Mutations in an antibody Fv against a Chloroflexota DUF503 protein

Target, a DUF503 domain-containing protein from a Chloroflexota bacterium: MTVVTVLTVELLIFESASLKDKRSVVRSVLQRTRNKFGVAAAEVDDQDDRTRAKLAFAAISSDSQISHANAQKVIEFLERERLDCQLGEVSTETFSL

Starting Fv: VH: EVQLVESGGGLVQPGGSLRLSCAASGFSLSFHSLSWVRQAPGKGLEWVATIGRNPEYIYYLDSVKGRFTISRDSSKNTLYLQMNSLRAEDTAVYYCAPQIFGSFQYWGQGTLVTVSS VL: DIQMTQSPSSLSASVGDRVTITCKASQNVYNLLAWYQQKPGKAPKTLIYLADFLLTGVPSRFSGSGSGTDFTLTISSLQPEDFATYFCLQSEDDPDTFGQGTKVEIK

Backbone model:
């Protein structure tokens, strides 16, 4: 059984940031989440908006509890203040294949 | 214009207490992690404590754990450092620094804490 | 804790010289590295954030480079106002840690 939990988050970037600043922060977040949690990660919308980013993460497992727990670890990582961005909307959806 | 003003420093005996304040204007502290950084006379910079946007995320330098308490008051746009059981090695200028994109882009003028008998 | 080691600890240079200062992290800090300048009796000033972004108002003779564990601050043509102490800072992992500083002095 293959289970995928998709996590979609909005990151709110400090309003004085340039678009180049935002893109560098987003790239770092995507790289760090991939490395730390073994998830697929991408920026999926608002690429040209300097004040927000839409990110998506996918956690794959044979067990829905595990895939959901991995997505939750990403959420907790993003809530920590070392990233200096604010979480906006967060949604999760789990798929059985 | 962004301003950070530290206050509350002074001369204190070992074992004493001080409360440092950092008042911000020109931006909201609520979007940032907030840190205290100190510098002993003639020495380098040393991070002391950080409080996150979510106040559950609080971190301290090992040598100050249990003696110092970082806190914030969002309604006053102010960061605090309560320092108890002060030691001679705590003597330093203390700077308030909000963290923006992983760096301390604004610094206050600092407030001097001297711990001596 | 992530250790940040700066090299050299001090250097002497003349106006017009190209100066390079390095900072090595004990583990991967990605691009979460900043550079600060401090003159005696003054608060630090930010020069570089996110490894290679120049803060608005900082002269273009300053530049940062590197990622991961090895980072460099470069001053392409040293000016009289650049004689100061320079610090790096990592903010990837708790606790945030500074390098020990590099003092740039007049030759």

Antibody residues are marked HC (heavy chain) or LC (light chain) and numbered sequentially along each chain, while unmarked residues belong to the target. Every structure and binding outcome here was predicted, and nothing was measured.

The site covered a helical face from Lys20 to Lys36, the loop around Phe14, and the stretch from Glu79 to Gln86. The LC lay along the helix and reached Arg80 and Arg82, while the HC mainly met the loops. The starting Fv was the first reference, and each variant was built on and compared with the reference of the time.

HC Phe31Ser replaced a CDR-H1 ring that only grazed Asp84. The variant was predicted to bind better and became the reference. Serine was just as marginal at Asp84, and HC Phe101 lost a backbone hydrogen bond to that residue, so the contacts did not explain the gain.

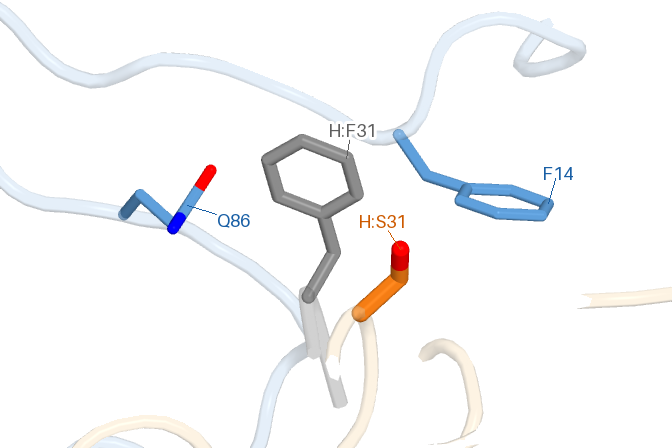
HC Phe31Ser near Phe14 and Gln86, with the old side chain gray, the new one orange and target residues blue. In every panel, a dashed line is a polar contact in that particular model; the discussion ignores those that don't recur across predictions.

LC Glu92Lys reversed the charge of a CDR-L3 residue that formed salt bridges with Arg32 and Lys36, and also met Arg32 through packing and a backbone hydrogen bond. Predicted binding was far weaker, and the mutation was dropped. No reliable pose emerged, probably because lysine put a positive charge opposite two others.

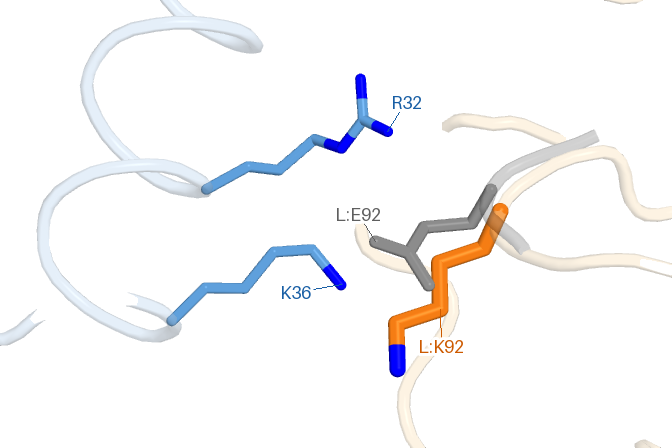
LC Glu92Lys laid onto the earlier design's pose, with Arg32 and Lys36.

LC Phe53Ile changed a CDR-L2 ring that rested against Lys20, Asp21 and Ser24. This was expected to help and was carried forward. Isoleucine kept only the Lys20 contact, but HC Phe101 now reached Ile13 and LC Asn31 bonded to the Ser24 backbone. The smaller side chain may have let the rest of the interface settle closer.

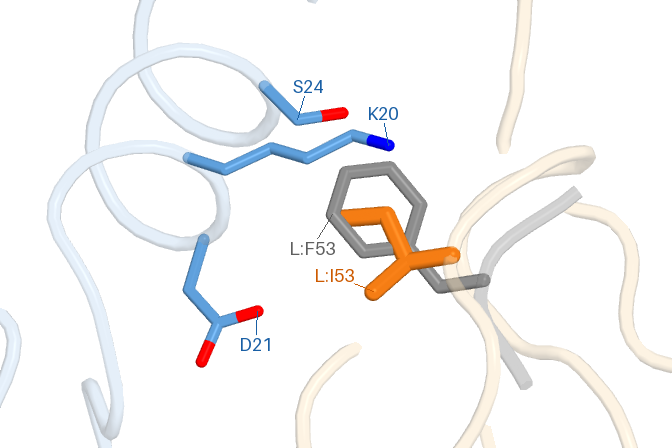
LC Phe53Ile with Lys20, Asp21 and Ser24.

LC Tyr49Phe removed the hydroxyl from a framework residue that lay against Asp21 and hydrogen-bonded to it. The variant was predicted to bind far worse, so tyrosine stayed. Phenylalanine hardly reached Asp21, and HC Phe101 lost its packing there too. The hydroxyl likely gave the carboxylate a polar partner and held this patch together.

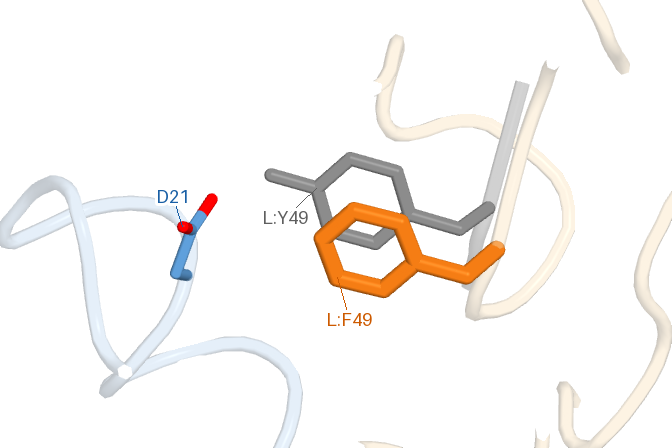
LC Tyr49Phe with Asp21.

LC Asn31Thr altered a CDR-L1 residue that hydrogen-bonded to Ser24, its backbone, and Ser28. It was predicted to weaken binding greatly and was not kept. Threonine merely brushed Ser28, and LC Glu92 stopped packing against Arg32. Although polar, threonine probably lacked the reach to span both serines as the amide had.

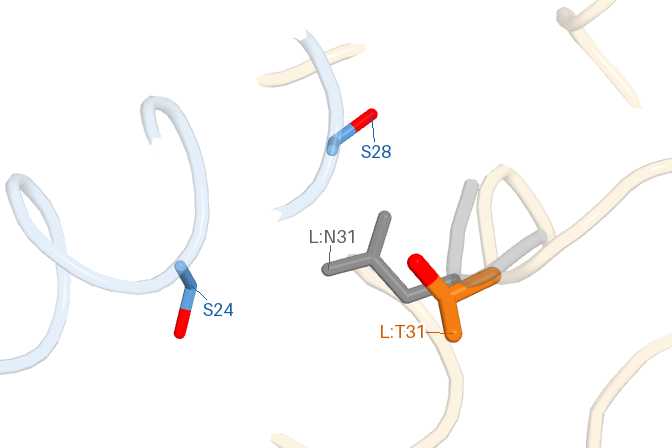
LC Asn31Thr with Ser24 and Ser28.

HC Gly52Leu added a side chain in CDR-H2, where glycine had made only faint contact with Glu81. Predicted binding was about the same, and the reference stood. Leucine packed against Arg80 and Arg82, but a hydrocarbon may have had little to gain beside these charged residues.

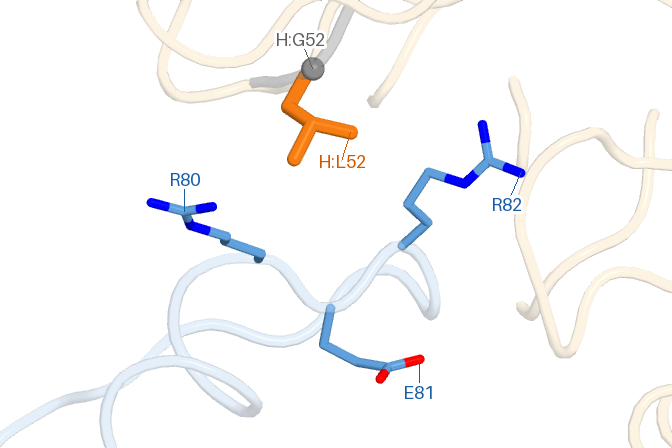
HC Gly52Leu with Arg80, Glu81 and Arg82.

LC Asp94Tyr replaced a CDR-L3 carboxylate that formed a salt bridge with Arg82. The mutation was expected to make little difference and was left out. Tyrosine hydrogen-bonded to Arg82 and packed against it, and HC Gln99 also gained packing there, while LC Glu92 lost its backbone bond and packing with Arg32. The gains and losses plausibly cancelled.

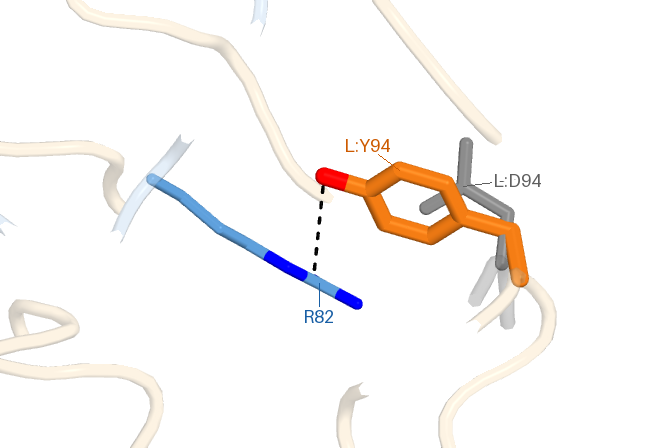
LC Asp94Tyr with Arg82.

LC Tyr49His put a smaller polar ring in place of the tyrosine that bonded to and leaned on Asp21. Predicted binding was weaker, and tyrosine was retained. Histidine kept the hydrogen bond but not the packing, although LC Leu50 gained contact with Val25. Taken with the phenylalanine variant, this suggested that both features mattered, the hydrogen bond more so.

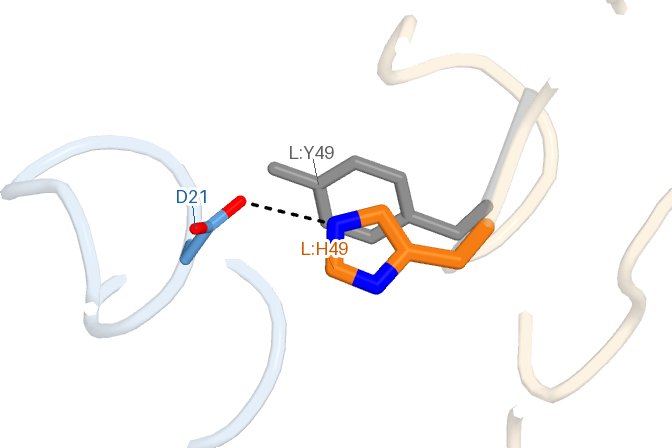
LC Tyr49His with Asp21.

LC Asp94Gly removed the side chain that paired with Arg82. This left predicted binding essentially unchanged, and the reference stayed. Glycine scarcely contacted Arg82. As with tyrosine at this position, the salt bridge appeared dispensable, perhaps because Arg82 had other partners.

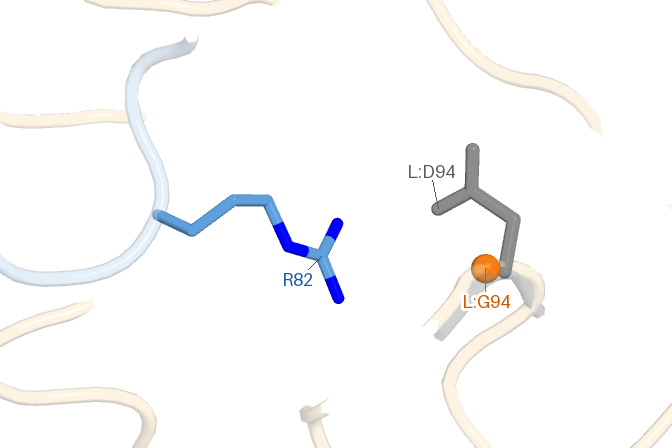
LC Asp94Gly with Arg82.

HC Thr50Gln lengthened a CDR-H2 residue that hydrogen-bonded to Arg82. The variant was predicted to bind about as well as the reference and was not adopted. Glutamine also bonded to Arg82, while LC Asp94 lost its salt bridge there, another hint that this arginine tolerated changes among its partners.

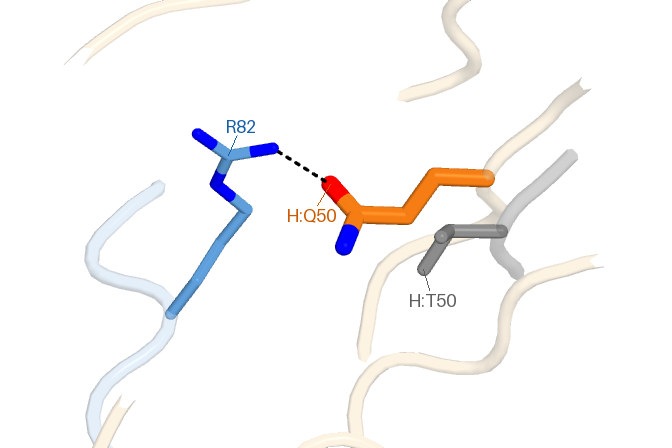
HC Thr50Gln with Arg82.

HC Gln99Gly removed a CDR-H3 side chain that only skimmed Arg82 and Asp84. It was predicted to strengthen binding and entered the reference. Glycine itself made just slight contact with Phe14 and Asp84. However, the HC Ile100 backbone now bonded to Asp84, HC Arg53 bonded to the Asp84 backbone, and HC Tyr59 packed against Arg80. LC Asn31 lost its bond to the Ser24 backbone, and LC Glu92 its backbone bond and packing with Arg32. Less bulk or a freer backbone may have let CDR-H3 fit around Asp84.

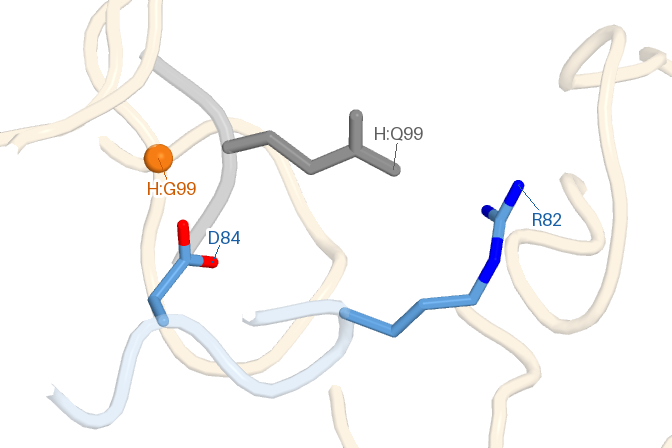
HC Gln99Gly with Arg82 and Asp84.

HC Gly99Asn returned an amide to this position, where glycine lightly touched Phe14 and Asp84. The change was expected to hurt, so glycine remained. Asparagine only grazed Asp84, and HC Ser33 and HC Arg53 lost their hydrogen bonds to that residue. HC His32 moved from Phe14 to Glu15, and HC Phe101 picked up Glu15 and Ser16. Like glutamine, asparagine seemed to disturb the fit around Asp84.

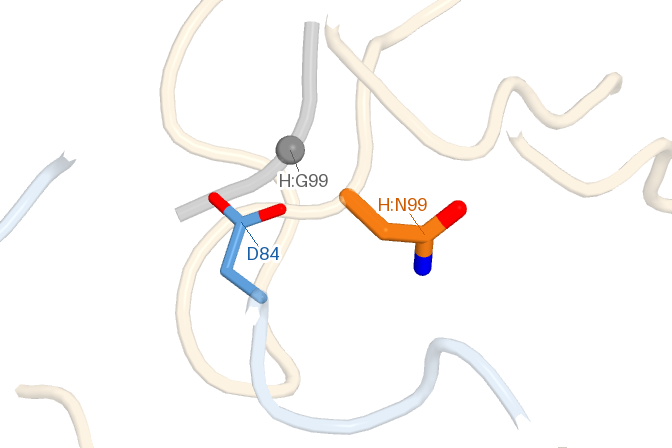
HC Gly99Asn with Asp84.

HC Ile100Tyr placed a ring on a CDR-H3 residue that met the target through a backbone hydrogen bond to Asp84. Predicted binding was stronger, and the variant became the reference. Tyrosine kept that bond and packed against Phe14, while HC Arg53 gained a salt bridge with Glu81 and contact with Gln86. Pairing the two aromatic rings probably contributed.

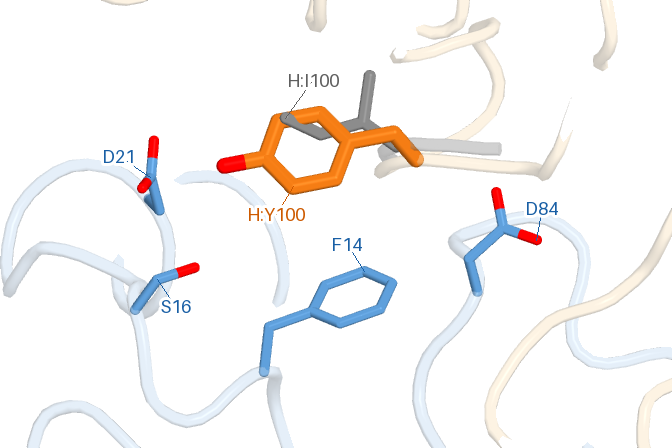
HC Ile100Tyr with Phe14, Ser16, Asp21 and Asp84.

LC Leu50Met changed a CDR-L2 residue in loose contact with Asp21, Ser24, Val25 and Leu83. No real change in binding was predicted, and leucine stayed. Methionine packed against those same residues, but LC Asn31 lost its hydrogen bond to Ser24, which may have offset the snugger fit.

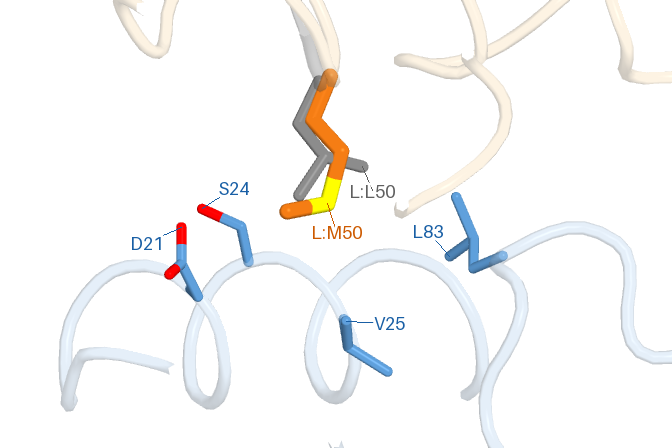
LC Leu50Met with Asp21, Ser24, Val25 and Leu83.

HC Gly102Gln added a side chain to a CDR-H3 residue whose backbone bonded to Asp84. The variant was predicted to bind worse and was set aside. Glutamine kept that bond, added one to Arg32 and packed against Arg82 and Leu83. Despite further gains nearby, packing was lost between HC Tyr59 and Arg80, HC Phe101 and Cys85, and LC Leu32 and Leu83. The added bulk may have displaced its neighbors.

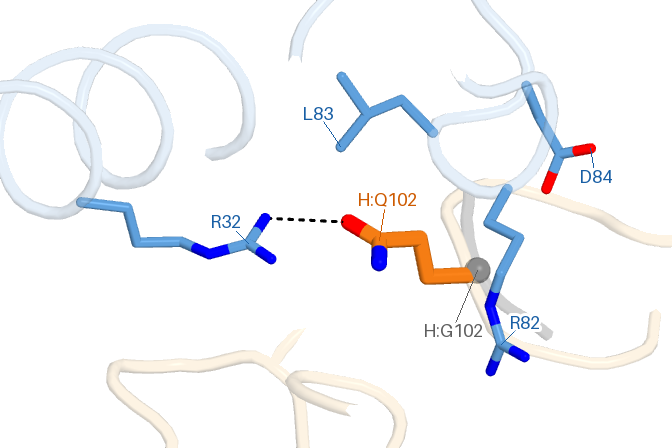
HC Gly102Gln with Arg32, Arg82, Leu83 and Asp84.

The best design carried HC Phe31Ser + HC Gln99Gly + HC Ile100Tyr + LC Phe53Ile. It was predicted to bind far better than the starting Fv, and its interface was modelled with confidence.

Final Fv: VH: EVQLVESGGGLVQPGGSLRLSCAASGFSLSSHSLSWVRQAPGKGLEWVATIGRNPEYIYYLDSVKGRFTISRDSSKNTLYLQMNSLRAEDTAVYYCAPGYFGSFQYWGQGTLVTVSS VL: DIQMTQSPSSLSASVGDRVTITCKASQNVYNLLAWYQQKPGKAPKTLIYLADILLTGVPSRFSGSGSGTDFTLTISSLQPEDFATYFCLQSEDDPDTFGQGTKVEIK

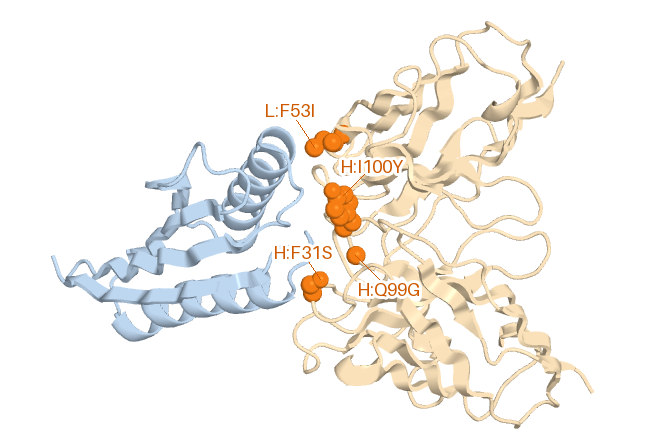
The final complex, with the target pale blue, the Fv pale orange and side chains that differ from the start as orange spheres.

Along the target's helix, the predictions favored closely matched polar partners: an acid at LC 92 facing Arg32 and Lys36, asparagine at LC 31 spanning Ser24 and Ser28, and tyrosine at LC 49 for Asp21. At the loops they favored aromatics at HC 100 and HC 101 against Phe14, with glycines at HC 99 and HC 102 and the CDR-H3 backbone bonding to Asp84. Serine at HC 31 and isoleucine at LC 53 were preferred to phenylalanine, whereas LC 94 was tolerant and extra packing at HC 52 or LC 50 brought no clear gain. The predictions argued against a positive charge at LC 92, a shorter side chain at LC 31, losing the hydroxyl or shrinking the ring at LC 49, and crowding either CDR-H3 glycine position.